The target is the pyrroloquinoline quinone biosynthesis peptide chaperone PqqD from Myxococcota.

Target sequence: MTGHARPKLAKKVRLRFDAREGKWMVLAPERGLFLNGSAKEIVDLCDGTRTEDELVRALAEAHGAPHDVVAKDVAGVLSELRARVLLEPGT

Starting nanobody, numbered sequentially along the chain: QVQLVESGGGLVQPGGSLRLSCAASRSISIFDPTGWYRQAPGKERESVASHVNPRRTEYADSVKGRFTISRDNAKNTVYLQMNSLKPEDTAVYYCTTEAAIPGRISWGQGTQVTVSS

All structures and binding effects here are computed, not measured, and may be mistaken.

## Round 1: position 31

The nanobody's phenylalanine 31, in CDR1, changes to tyrosine. The original ring rests against the target's Ser38, His63, Ala65 and Val70. The variant is expected to be a much weaker binder than the starting design. It cannot be placed reliably on the target, perhaps because the site has no room for the added hydroxyl.

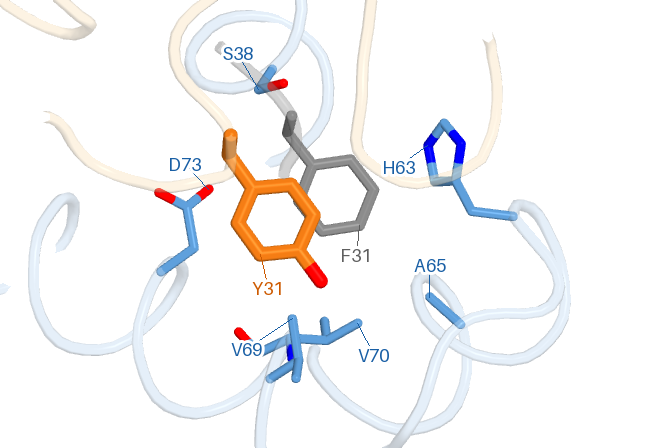
Phenylalanine 31 to tyrosine near Ser38, His63, Ala65 and Val70, with the old side chain gray, the new one orange and target residues blue. Each close-up shows one of several predicted models, with close polar atoms joined by dashes; a bond that most other predictions lack is treated as absent in the text.

## Round 2: position 31 again

From the same start, phenylalanine 31 changes to leucine. This is expected to give a stronger binder, and it becomes the running best. Leu31 keeps only the target's Ser38 and His63, but CDR2 now joins in: Asn53 and Pro54 lean on the target's His63, and Arg55 hydrogen-bonds to its Glu61 backbone. The smaller side chain probably lets CDR2 approach.

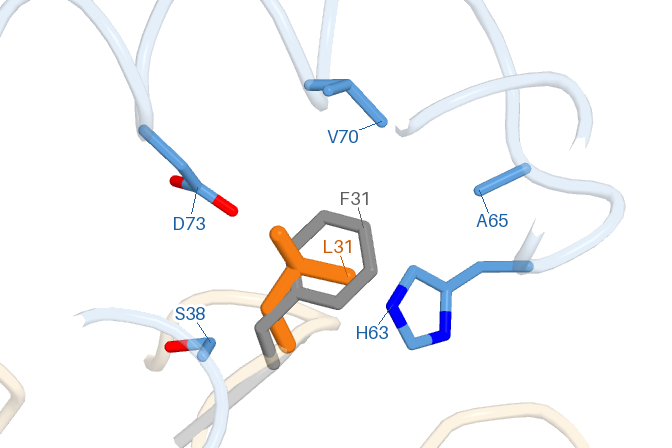
Phenylalanine 31 to leucine, with the target's Ser38, His63, Ala65 and Val70.

## Round 3: positions 52 and 103

Valine 52 changes to isoleucine and glycine 103 to serine. Val52, in CDR2, has no lasting target contact, while Gly103, in CDR3, pairs backbone to backbone with the target's Phe34. The pair is expected to make a stronger binder, and both are carried forward. Ile52 still stays clear of the target. Ser103 keeps the pairing, hydrogen-bonds to the target's Lys23 and lies against its Phe34, Leu35 and Asn36. Serine may be filling space beside the strand, though neither change is tested alone.

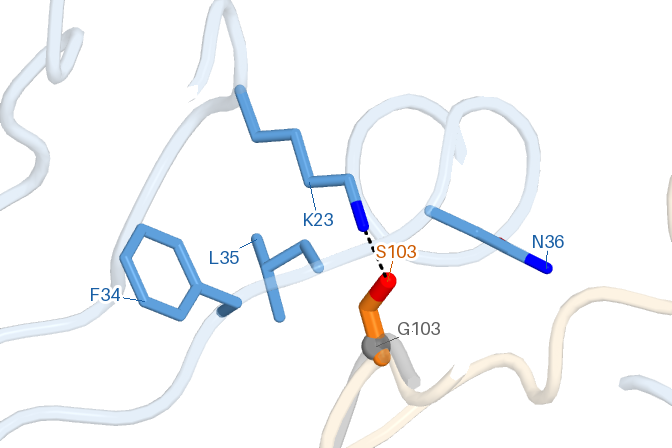
Glycine 103 to serine, with the target's Lys23, Phe34, Leu35 and Asn36.

## Round 4: position 53

Asparagine 53, which sits against the target's His63, changes to serine. Expected binding is about the same, so the running best stands. Ser53 only grazes the histidine, suggesting that this contact contributes little.

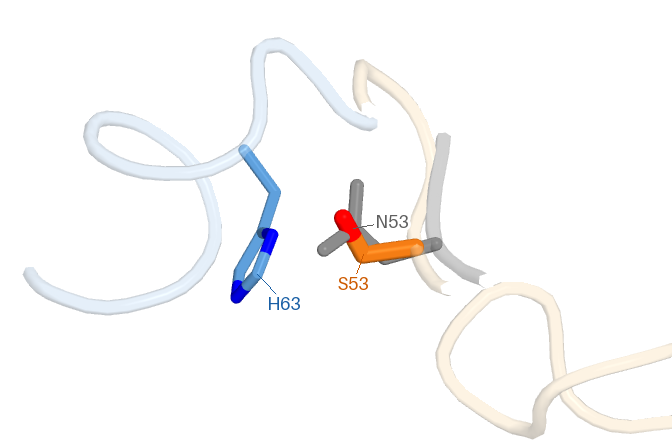
Asparagine 53 to serine beside the target's His63.

## Round 5: positions 33 and 53

Proline 33, a CDR1 residue that just brushes the target's Asn36, changes to isoleucine, together with asparagine 53 to serine beside the target's His63. We expect a weaker binder than the running best. Ile33 now presses on Asn36 and Ser53 on His63, but Asp32 loses its hydrogen bond to the former, and Leu31 and Arg55 each lose a contact with the latter. New CDR1 contacts apparently fail to compensate. Since the serine alone was neutral, the likelier cause is losing a proline that shapes the loop.

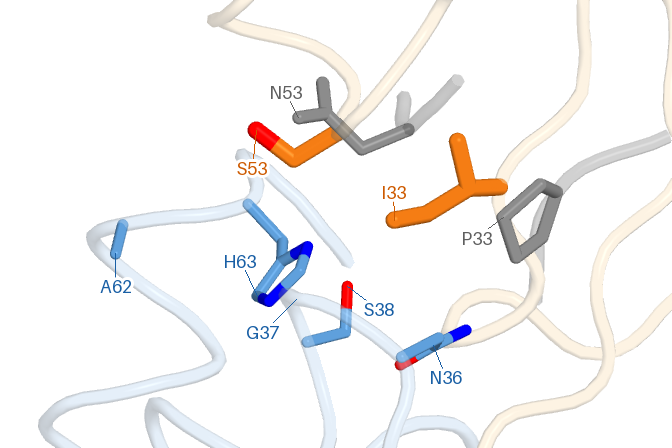
Proline 33 to isoleucine and asparagine 53 to serine, with the target's Asn36, Ser38 and His63.

## Round 6: positions 31 and 55

Leucine 31 changes to threonine and arginine 55 to leucine. Leu31 touches the target's Ser38 and His63, while Arg55 lies along His63 and hydrogen-bonds to the Ala62 and His63 backbone. A far weaker binder is expected. Thr31 trades its packing for a hydrogen bond to the target's Asp73, and Leu55 keeps only its packing. Either loss could be responsible.

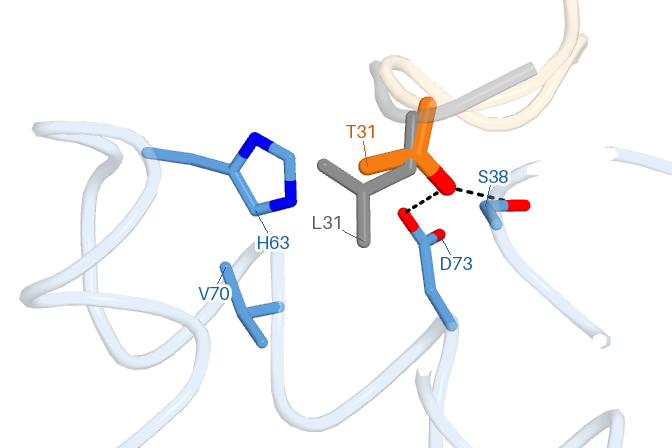
Leucine 31 to threonine, with the target's Ser38, His63, Val70 and Asp73.

## Round 7: position 100

Alanine 100, in CDR3, changes to glutamine. Its contact is a backbone-to-backbone hydrogen bond with the target's Asn36. The result is expected to be a weaker binder. Gln100 keeps that bond, packs against the target's Asn36 and Val77 and hydrogen-bonds to its Ser38, so the contacts do not explain the decline. Partly burying a long polar side chain may cost more than it returns.

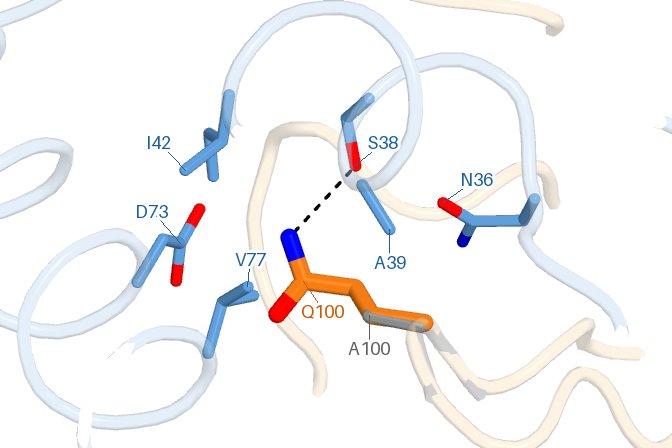
Alanine 100 to glutamine, with the target's Asn36, Ser38 and Val77.

## Round 8: position 102

Proline 102 changes to alanine. This CDR3 proline only skims the target's Leu33, Phe34 and Arg84. Without it, the nanobody is expected to be a much weaker binder. Ala102 gains a backbone hydrogen bond to the target's Phe34, and a few contacts appear elsewhere, but Ile101 leaves the target's Leu33 and Leu35. The proline probably holds the loop so that its neighbor can reach those leucines.

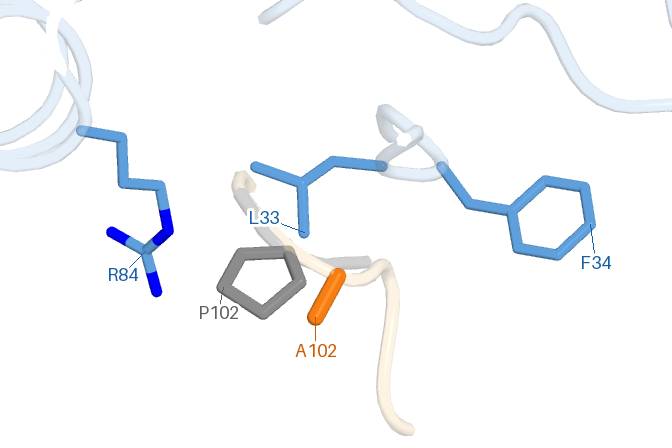
Proline 102 to alanine, with the target's Leu33, Phe34 and Arg84.

## Round 9: position 31

Leucine 31, against the target's Ser38 and His63, changes to aspartate. This variant is expected to be a far weaker binder, and no dependable binding geometry emerges. A carboxylate is presumably costly in a partly nonpolar site near the target's Asp73.

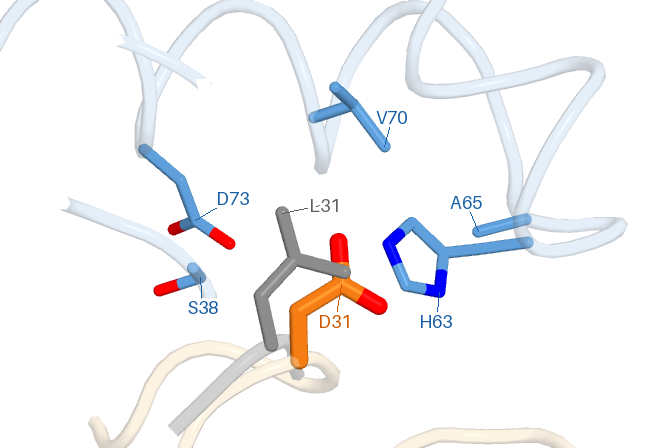
Leucine 31 to aspartate, laid onto the earlier design's pose, with the target's Ser38, His63, Val70 and Asp73.

## Round 10: positions 32 and 101

Aspartate 32 changes to threonine and isoleucine 101 to tyrosine. Asp32 hydrogen-bonds to the target's Asn36, and Ile101 nestles among its Leu33, Leu35, Val77, Glu80 and Leu81. Together they are expected to yield a much weaker binder. Thr32 makes no stable contact, and Ser103 also slips off Asn36. Tyr101 leaves Val77 but spreads to the target's Val26, Phe34 and Arg84. The lost hydrogen bond, the bulky ring or both may be to blame.

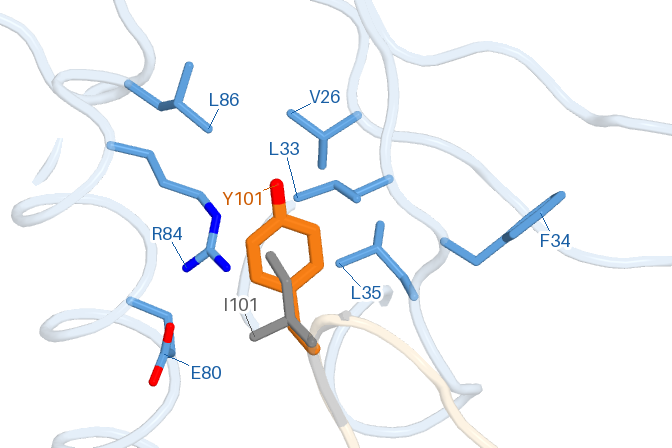
Isoleucine 101 to tyrosine, with the target's Val26, Leu33, Leu35, Glu80 and Arg84.

## Round 11: position 29

Serine 29, in CDR1, changes to arginine. The serine hydrogen-bonds to Asp73 on a target helix. This design is expected to be a stronger binder and takes over as the running best. Arg29 runs along the helix over Asp73 and Gly76 to form a salt bridge with Glu80. A long, positive side chain seems to suit this acidic face, even though Ile101 loses touch with the target's Val77 and Leu81.

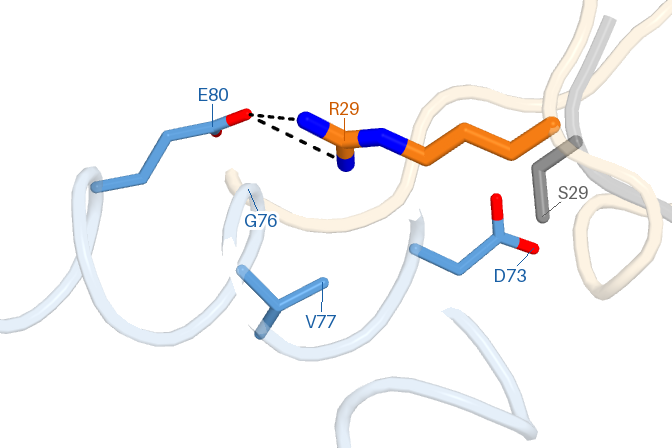
Serine 29 to arginine, with the target's Asp73, Gly76 and Glu80.

## Round 12: position 31

Leucine 31 changes back to phenylalanine. The leucine now contacts the target's Ser38, His63 and Asp73, with backbone hydrogen bonds to Ser38 and Asp73. The reversal is expected to produce a far weaker binder. The ring reaches the target's Val70, but the Ser38 bond goes, Asn53 and Pro54 leave the target's His63, and Arg55 loses its bond to Glu61. This mirrors round 2 and supports the idea that a ring here holds CDR2 away.

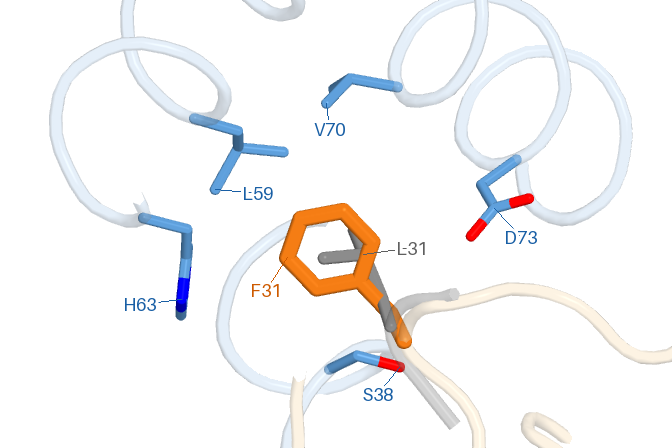
Leucine 31 to phenylalanine, with the target's Ser38, His63, Val70 and Asp73.

## Round 13: position 54

Proline 54, which rests on the target's His63, changes to aspartate. Here the expectation is a weaker binder. Asp54 shifts to the target's Ala65, Arg55 loses its bond to the His63 backbone, and Ile101 leaves the target's Glu80. Other contacts form, including a hydrogen bond from Asn53 to His63, but a rigid, nonpolar ring probably fits against the histidine better.

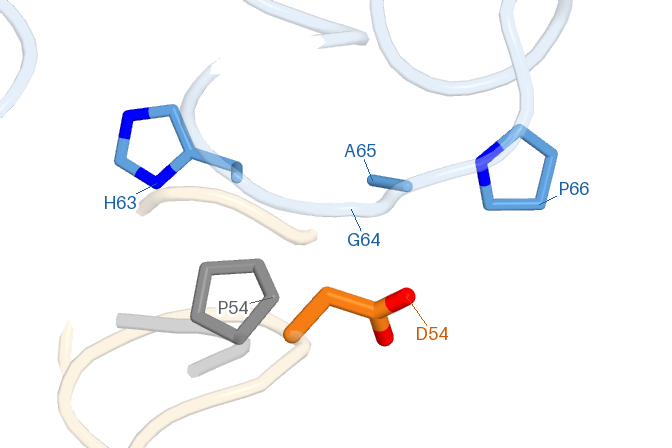
Proline 54 to aspartate, with the target's His63 and Ala65.

## Round 14: position 30

Isoleucine 30, in CDR1, changes to valine. It packs against the target's Val69, and its backbone hydrogen-bonds to the target's Asp73. The variant is expected to be neither a stronger nor a weaker binder, and isoleucine stays. Val30 keeps both contacts, so the extra methyl group appears dispensable.

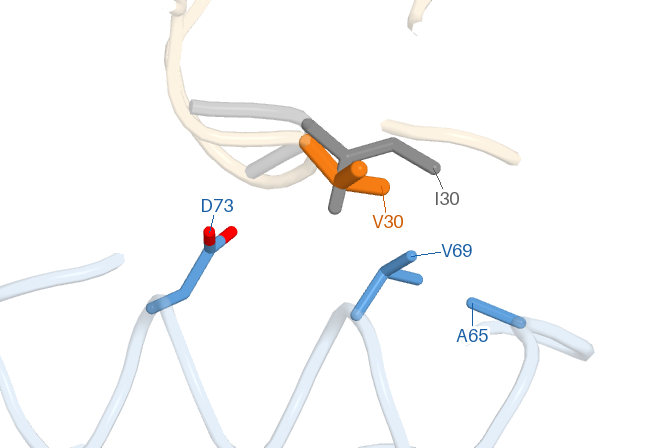
Isoleucine 30 to valine, with the target's Val69 and Asp73.

## Round 15: position 30 again

Isoleucine 30, with the same contacts to the target's Val69 and Asp73, changes to glycine. A much weaker binder is expected, and its position on the target is uncertain. Glycine leaves nothing to cover Val69 and probably loosens CDR1.

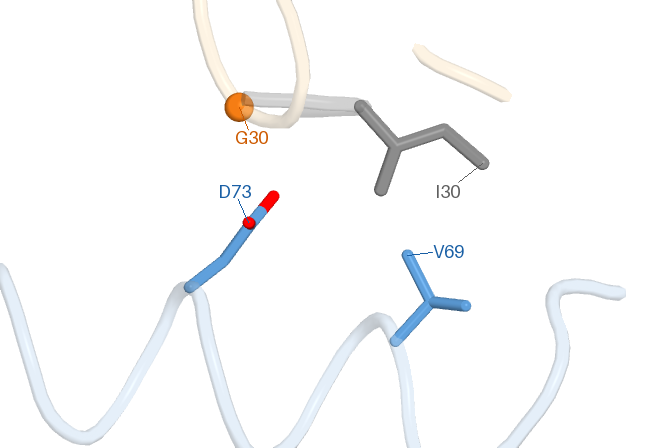
Isoleucine 30 to glycine, laid onto the earlier design's pose, with the target's Val69 and Asp73.

## Round 16: position 31

Leucine 31 changes to aspartate, this time with Arg29 present. The leucine touches the target's Ser38, His63 and Asp73. The design is expected to be a far weaker binder than the running best. Asp31 keeps both backbone hydrogen bonds, but it loses the target's His63, as does Pro54, and Arg29 lifts off the target's Gly76. The new carboxylate sits close to Asp73, so repulsion probably compounds the lost packing.

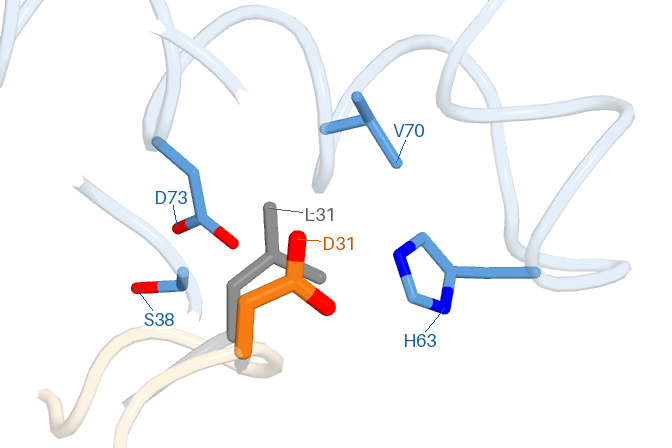
Leucine 31 to aspartate, with the target's Ser38, His63, Val70 and Asp73.

## Round 17: position 55

Arginine 55 alone changes to leucine. It lies on the target's His63 and hydrogen-bonds to the backbone of Glu61, Ala62 and His63. The variant is expected to be about as strong a binder as the running best, which is kept. Leu55 retains only the packing, so those hydrogen bonds seem to add little. This points to Thr31 as the main problem in round 6, although that design lacked Arg29.

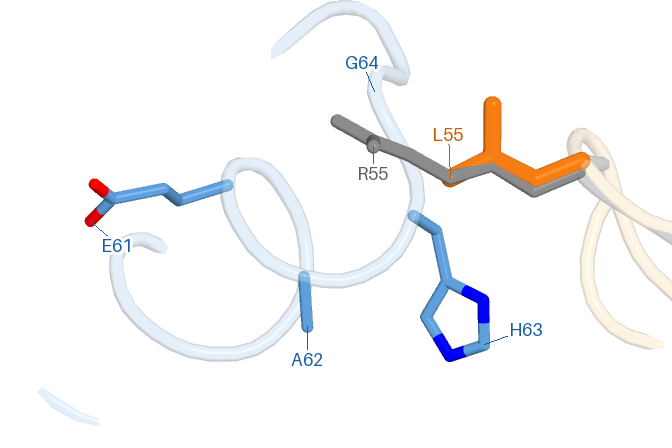
Arginine 55 to leucine, with the target's Glu61, Ala62 and His63.

## What the target wants

The best design comes from round 11 and is expected to be a much stronger binder than the start, with a confidently modelled interface. It carries Arg29, Leu31, Ile52 and Ser103.

Final sequence: QVQLVESGGGLVQPGGSLRLSCAASRSIRILDPTGWYRQAPGKERESVASHINPRRTEYADSVKGRFTISRDNAKNTVYLQMNSLKPEDTAVYYCTTEAAIPSRISWGQGTQVTVSS

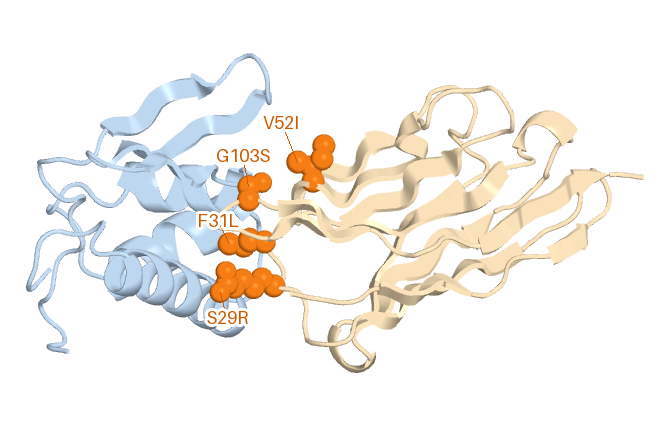
The final complex, with the target pale blue, the nanobody pale orange and side chains that differ from the start as orange spheres.

In CDR1, the predictions favor leucine at 31, against the target's Ser38 and His63, over aromatic or acidic residues and probably threonine. They favor arginine at 29, reaching the target's Glu80, and a branched nonpolar residue at 30 to cover its Val69. Asp32 and Pro33 seem worth keeping, though each was changed only in a pair.

In CDR3, the favored designs bond through their backbone to the target's Phe34 and Asn36, with Glu98 forming a salt bridge to its Lys23. They keep a small residue at 100, isoleucine at 101 against the target's Leu33 and Leu35, and serine at 103, though the last two were never tested alone. CDR2 should stay close to the target's His63, with Pro54 preferred and some freedom at 53 and 55.

The predictions argue against bulk at 31, negative charge near the target's Asp73, glycine at 30, and replacing the loop prolines, especially Pro102, even when the replacement adds contacts.